Scientist: The target is a DivIVA domain-containing protein from Streptosporangiaceae.

Target sequence: MRDRHLVDDVNEPASRYAFDVVMRGYDRHLVHDLLQRVEKTLTGTANELERITPDAIRMAKLKVAFRGYHRSQVDAALLDCVRRLEKA

Starting nanobody, numbered sequentially along the chain: EVQLVESGGGLVEAGGSLRLSCVASGLRLWLYAVAWFRQVPGQEREFVSHINRAGDRTYYADSVKGRFTISRDNAKNAMYLQMNELKPDDTAVYYCAALADRDADYPRPESYDFWGQGTQVTVSS

Here is the predicted structure of the unmutated complex.
Amino acid sequence: MRDRHLVDDVNEPASRYAFDVVMRGYDRHLVHDLLQRVEKTLTGTANELERITPDAIRMAKLKVAFRGYHRSQVDAALLDCVRRLEKA
Amino acid sequence: EVQLVESGGGLVEAGGSLRLSCVASGLRLWLYAVAWFRQVPGQEREFVSHINRAGDRTYYADSVKGRFTISRDNAKNAMYLQMNELKPDDTAVYYCAALADRDADYPRPESYDFWGQGTQVTVSS
Repeated sequence: MRDRHLVDDVNEPASRYAFDVVMRGYDRHLVHDLLQRVEKTLTGTANELERITPDAIRMAKLKVAFRGYHRSQVDAALLDCVRRLEKA
Repeated sequence: EVQLVESGGGLVEAGGSLRLSCVASGLRLWLYAVAWFRQVPGQEREFVSHINRAGDRTYYADSVKGRFTISRDNAKNAMYLQMNELKPDDTAVYYCAALADRDADYPRPESYDFWGQGTQVTVSS
């Protein structure tokens, strides 16, 4: 309950990846959006605007926020995402 | 806008050392395989060194093995070439290049997606 109103889905990942929230980490909304698009693309449920390619991940801009996801953890997840998309 | 920018070139005496840097913007360099090439005017670009996307496999041209070391710093979005025991034959323009291919060996120059503008290395005797 506590996370649905103020954070929407950002801090409730029931996903393959988990990240620490740290000072000066990647913006959590941007990371969540990127990972959600990856999962939708892999499951064939992404619409035209949601579909994402390995190149889009390689070039995506993830700005640093005051509180955000641990950057090296996200970086490792992005490599995994690229590898998963390449095998699909 | 994707850019790869080399630096660290210059004039050095034979036997000396240089460290080249390649800093990327507009892309996450650690999600590419990355390489150094070099070129002498009038010749084709020559492979020097390559590090795979994961960063756990490195390759070197025979002419530079044991003297050059490729490395990468993901936090700085950068790749480096440490060049030791430099010889006059190492004189060339050095280029960094990036390739999205997941498992390629060091492919031909025409296979790389992005290239830097080059940095001159001159080794005097």

Colleague: All structures and binding effects here are computed predictions, not experimental findings.

Scientist: Is the binder's Arg102 to Leu, in CDR3, predicted to improve on the starting design, our first reference?

Colleague: No, it is a step backward. The candidate cannot be placed reliably on the target. Arg102 has no lasting target contact in the reference, so the contacts don't explain the loss.

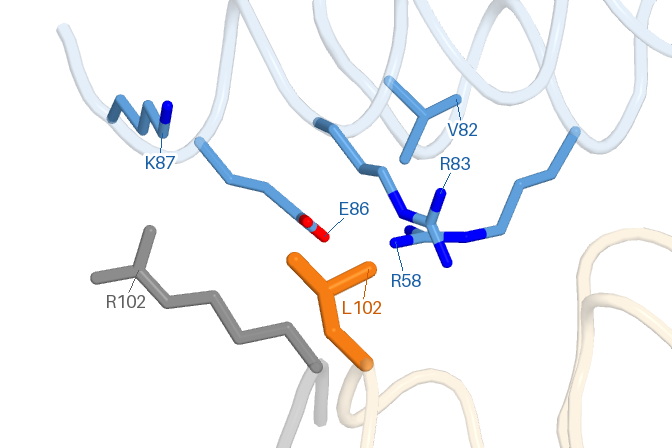
Binder Arg102 to Leu near target Arg83, Glu86 and Lys87, with the old side chain gray, the new one orange and target residues blue. Here and below, any dashes link polar atoms that lie close in one sampled model; the text goes by what most predictions agree on, which may be fewer bonds.

Scientist: Should Leu31 to Ile, in CDR1, go into affinity maturation?

Colleague: No, it is predicted to undermine binding badly. Leu31 nestles against the target's Ile57, Arg58, Leu78 and Leu79, with a backbone hydrogen bond to Arg58. With Ile, no dependable binding mode emerges. Ile is similarly greasy but branches closer to the backbone, so shape probably matters here.

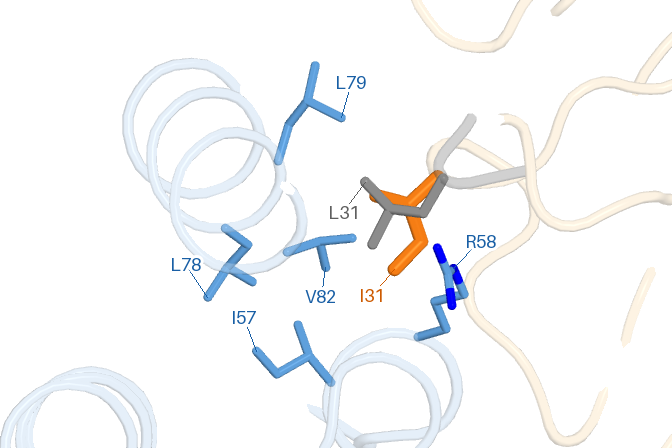
Binder Leu31 to Ile among target Ile57, Arg58, Leu78, Leu79 and Val82.

Scientist: Do Gly26 to Arg and Leu31 to Gln, both in CDR1, improve or worsen binding?

Colleague: They worsen predicted binding sharply, leaving the arrangement of the complex uncertain. Gly26 only grazes the target's Met59, whereas Leu31 occupies a largely hydrophobic patch. Putting a polar amide there is the likelier problem, though the mutations aren't separated.

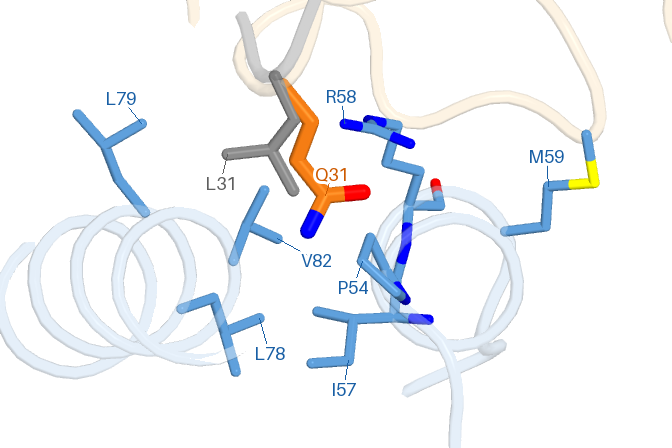
Binder Leu31 to Gln, overlaid on the reference pose, near target Ile57, Arg58, Leu78 and Leu79.

Scientist: Would you tag Arg28 to Asn in CDR1, with Ala100 to Ser in CDR3, as better, worse or a tie?

Colleague: Better, by prediction, and this becomes the reference. Arg28 lies against the target's Arg58, Leu62 and Leu78, hydrogen bonding to the backbone at Arg58 and Ala60. Asn28 gives up Leu78 but bonds to the backbone of Ile57, Arg58 and Ala60. A short amide suits exposed backbone, and it removes a positive charge beside Arg58.

Ser100 still touches Arg58, without Ala100's backbone hydrogen bond. The binder's Trp30 also gains contact with target Leu62 and a hydrogen bond to Asp75's backbone, while Leu31 reaches target Val82. Neither mutation can take sole credit.

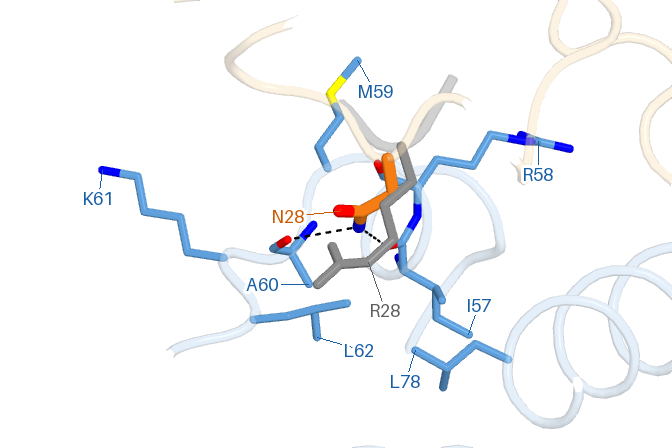
Binder Arg28 to Asn beside target Ile57, Arg58, Ala60 and Leu62.

Scientist: What happens to affinity with Tyr32 to Lys in CDR1, Arg53 to Phe in CDR2, and Ser100 to Val?

Colleague: Predicted affinity falls steeply, and no convincing complex forms. In the reference, Tyr32 and Ser100 rest against the target's Arg58. Arg53 touches target Leu79 and forms a salt bridge with Glu86, despite the like charges of Arg58 and Arg83 nearby. Phe cannot make that bridge, and Lys32 may repel Arg58, but any of the three mutations could contribute.

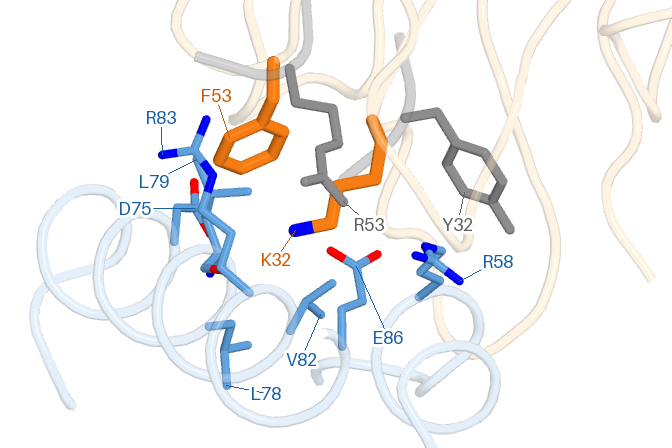
Binder Arg53 to Phe and Tyr32 to Lys, overlaid on the reference pose, near target Arg58, Leu79 and Glu86.

Scientist: Is Trp30 to Tyr in CDR1, with Arg53 to Lys and CDR3's Asp103 to Phe, an improvement?

Colleague: No, it is a large predicted step backward, with no trustworthy placement. Tyr would alter Trp30's fit against the target's Leu62 and Asp75, and the shorter Lys may miss target Glu86. Asp103 has no persistent target contact to lose. The cause stays unresolved.

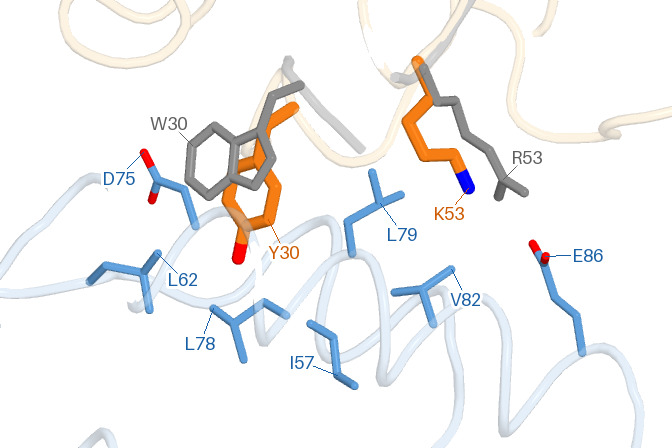
Binder Arg53 to Lys and Trp30 to Tyr, overlaid on the reference pose, near target Leu62, Asp75 and Glu86.

Scientist: Should Trp30 to Phe go into affinity maturation?

Colleague: Yes, it is predicted to boost binding, and it joins the reference. Phe30 keeps contact with the target's Leu62 and Asp75 and adds Leu78, while losing the hydrogen bond to Asp75's backbone. The smaller, nonpolar ring apparently fits these leucines well enough to outweigh that bond.

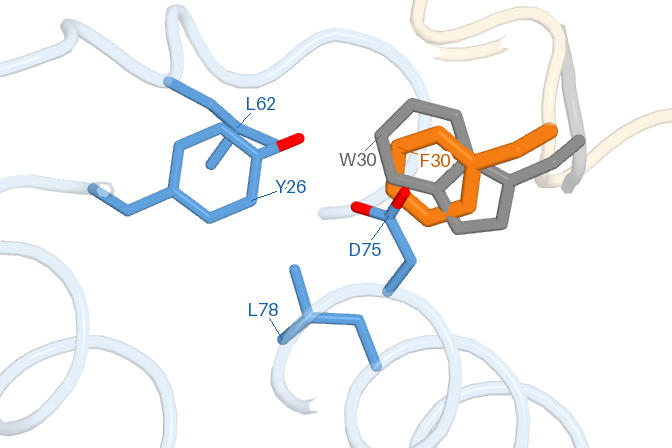
Binder Trp30 to Phe beside target Leu62, Asp75 and Leu78.

Scientist: Do Asn28 to Met, Phe30 to Trp and CDR3's Asp101 to Ser improve or worsen binding?

Colleague: They worsen it greatly in the prediction, and the binder finds no clear position. Met lacks the amide with which Asn28 can bond to the target's backbone, and Trp reverses the gain at position 30. Asp101 makes no regular target contact. Since earlier references accommodate Trp30, losing Asn28 is a stronger suspect, though unproven.

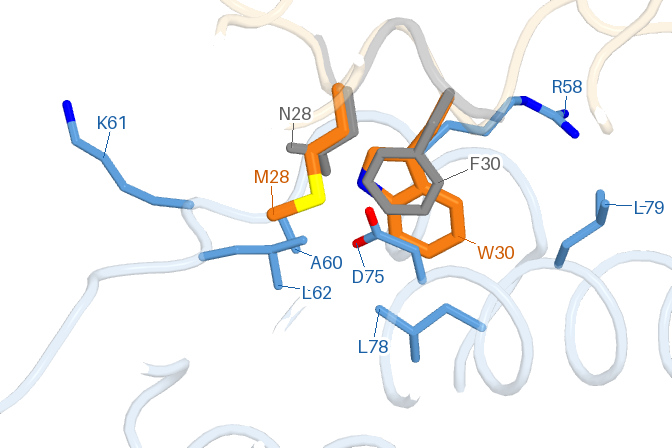
Binder Asn28 to Met and Phe30 to Trp, overlaid on the reference pose, near target Arg58, Ala60, Leu62 and Leu78.

Scientist: Is Tyr32 to Glu better, worse or a tie?

Colleague: Far worse, as modelled. Tyr32 leans against the target's Arg58, and Glu might seem a natural charge partner, yet the candidate has no reliable docking. This suggests that a ring's broad face serves better here than an opposite charge.

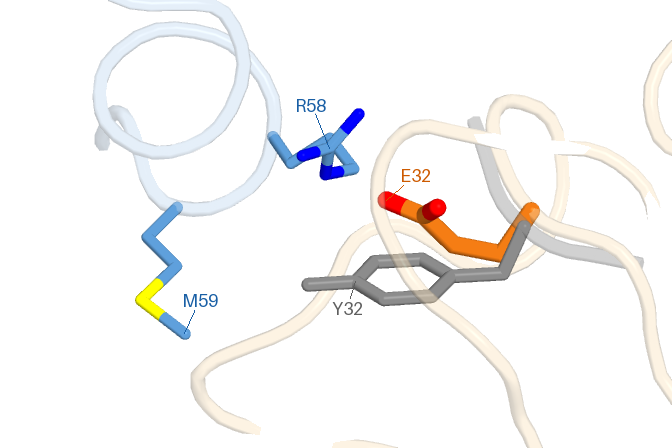
Binder Tyr32 to Glu, overlaid on the reference pose, near target Arg58 and Met59.

Scientist: What happens to affinity with Tyr32 to Phe, CDR2's Ala54 to Gly and CDR3's Pro107 to Tyr?

Colleague: Predicted affinity rises, and all three enter the reference. Phe32 keeps the ring against the target's Arg58. Gly54, like Ala, merely brushes target Leu79 and Arg83, and neither residue at 107 holds a target contact.

The gains appear elsewhere: the binder's Leu31 recovers its backbone hydrogen bond to Arg58, and Arg102 now lies against target Glu86 and forms a salt bridge with it. The loops may settle differently, but no single mutation is shown to be responsible.

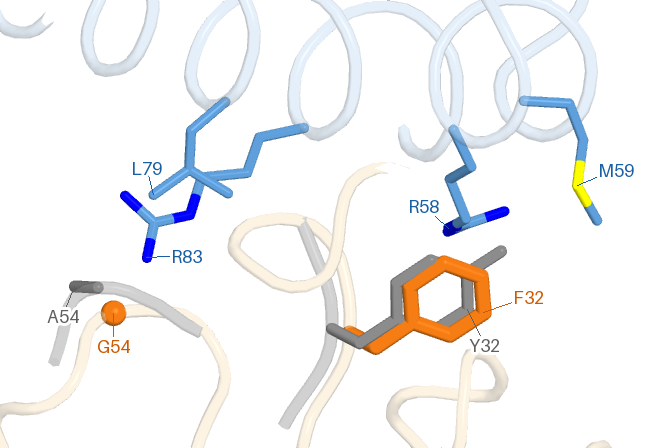
Binder Tyr32 to Phe and Ala54 to Gly near target Arg58, Leu79 and Arg83.

Scientist: Is Leu31 to Ile an improvement on this reference?

Colleague: No, it is again a large predicted step backward. Leu31 now touches the target's Ile57, Arg58, Leu79 and Val82, while the Ile candidate cannot be positioned with any certainty. The same result in two backgrounds strengthens the case for leucine's particular shape.

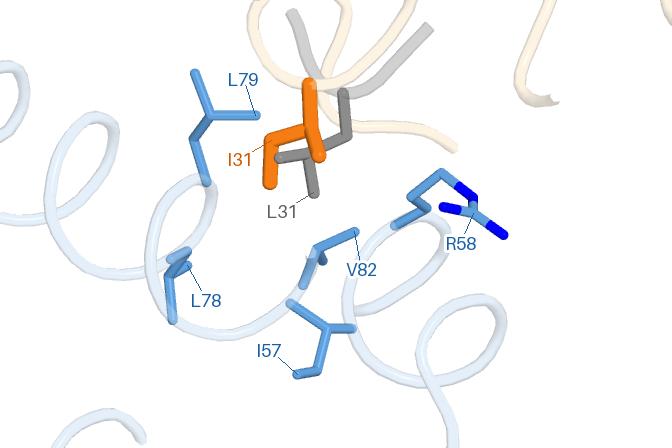
Binder Leu31 to Ile beside target Ile57, Arg58, Leu79 and Val82.

Scientist: Should Arg53 to Lys with Gly54 to Tyr go into affinity maturation?

Colleague: No, the pair is expected to weaken binding severely. Tyr54 gains contact with the target's Leu79 and Arg83, including a hydrogen bond to Arg83. But Lys53 loses the salt bridge to target Glu86 while staying near the like charge of Arg58, and the binder's Arg102 no longer sits snugly against Glu86. The new contacts seem a poor trade for that grip.

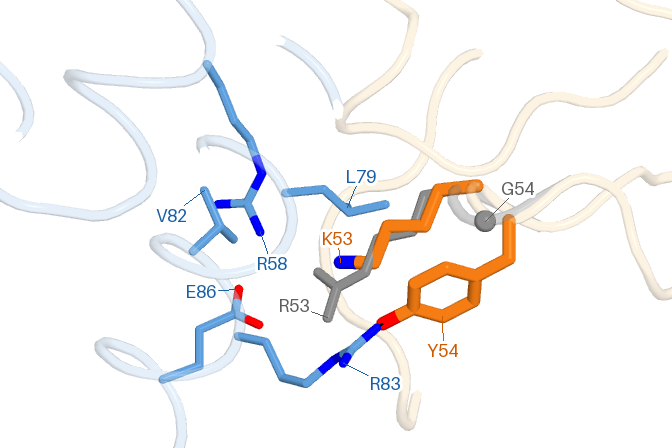
Binder Arg53 to Lys and Gly54 to Tyr near target Leu79, Arg83 and Glu86.

Scientist: Do Gly54 to His and CDR3's Phe114 to Leu improve or worsen binding?

Colleague: They worsen computed binding greatly. His54 also meets the target's Leu79 and hydrogen bonds to Arg83, but the binder's Arg102 loses its contact and salt bridge with Glu86. Leu114 fails to keep Phe114's hold on target Met59. Bulk at 54 may disturb Arg102, although the loss at Met59 could matter too.

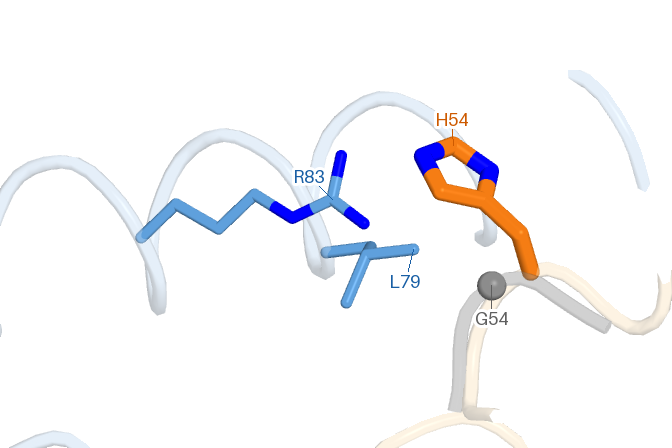
Binder Gly54 to His beside target Leu79 and Arg83.

Scientist: How would you tag CDR1's Leu27 to Phe, with Leu31 to Thr and Phe114 to Ile?

Colleague: Much worse, by prediction. Phe27 rests against the target's Met59, which Leu27 only skims, but Ile114 loses that same partner. Thr31 retains contact with target Arg58 alone, giving up Ile57, Leu79, Val82 and the backbone hydrogen bond. Thr is probably too small and polar for that patch, though its effect isn't isolated.

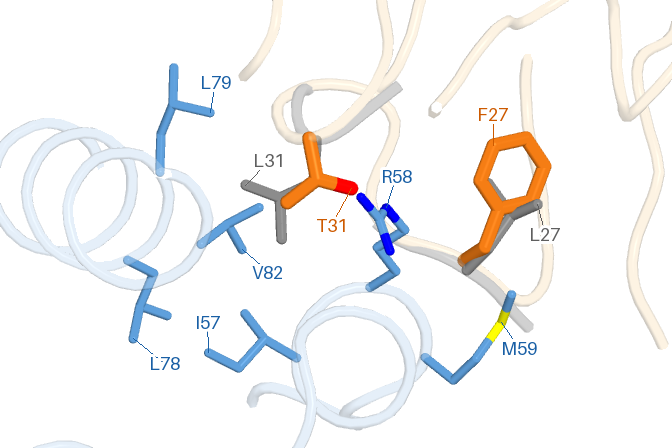
Binder Leu31 to Thr and Leu27 to Phe near target Ile57, Arg58, Met59, Leu79 and Val82.

Scientist: What happens to affinity with Leu27 to Asp, Phe32 to Tyr and Gly54 to Asp?

Colleague: Predicted affinity drops sharply, with no credible bound arrangement. Earlier references tolerate Tyr32 against the target's Arg58, so suspicion falls on the aspartates. Leu27 and Gly54 hardly meet the target, so contacts explain little. The new charges might unsettle the binder's loops.

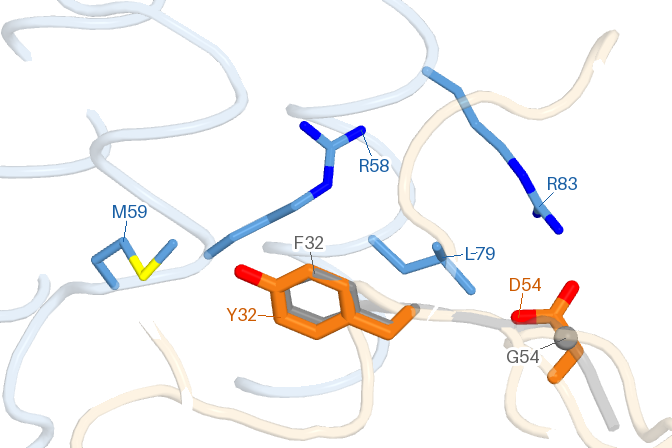
Binder Gly54 to Asp and Phe32 to Tyr, overlaid on the reference pose, near target Arg58, Leu79 and Arg83.

Scientist: Is Gly54 to Ser alone an improvement?

Colleague: No, it is predicted to be roughly equal, so the reference keeps Gly. Ser54 likewise makes only glancing contact with the target's Leu79 and Arg83, suggesting there is room for a small, neutral side chain.

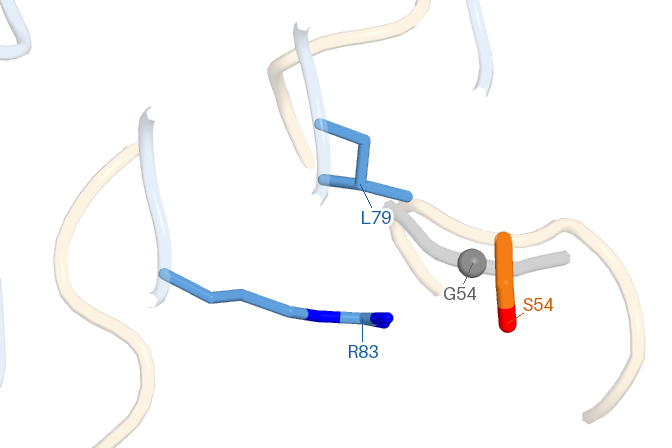
Binder Gly54 to Ser near target Leu79 and Arg83.

Scientist: Which design is best overall?

Colleague: The one carrying Arg28 to Asn, Trp30 to Phe, Tyr32 to Phe, Ala54 to Gly, Ala100 to Ser and Pro107 to Tyr. It is predicted to bind far better than the start, with a confidently modelled interface.

Its sequence is: EVQLVESGGGLVEAGGSLRLSCVASGLNLFLFAVAWFRQVPGQEREFVSHINRGGDRTYYADSVKGRFTISRDNAKNAMYLQMNELKPDDTAVYYCAALSDRDADYYRPESYDFWGQGTQVTVSS

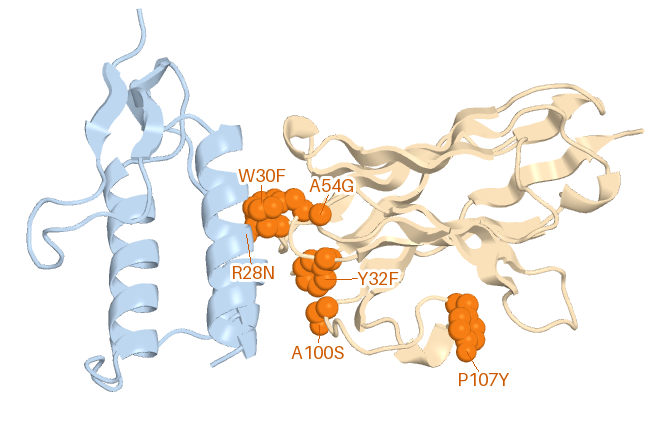
The final complex, with the target pale blue, the binder pale orange and side chains that differ from the start as orange spheres.

Scientist: What does this target want from a binder?

Colleague: The predictions favor a CDR1 fitted around the target's Arg58 and the neighboring hydrophobic surface. That means Asn28 to hydrogen bond with the backbone of Ile57, Arg58 and Ala60, Phe30 against Leu62 and Leu78, Leu31 against Ile57, Leu79 and Val82, and an aromatic ring at 32 against Arg58. Beyond CDR1, they favor Arg53 and Arg102 pairing with target Glu86, Phe114 against target Met59, and small residues at binder positions 54 and 100.

They most clearly disfavor Ile at 31, Glu at 32 and Leu at 102. Combined mutations also caution against polar residues at 31, replacing Arg53 or Phe114, and bulk or charge at 54, where extra contacts come alongside a looser hold on the target's Glu86.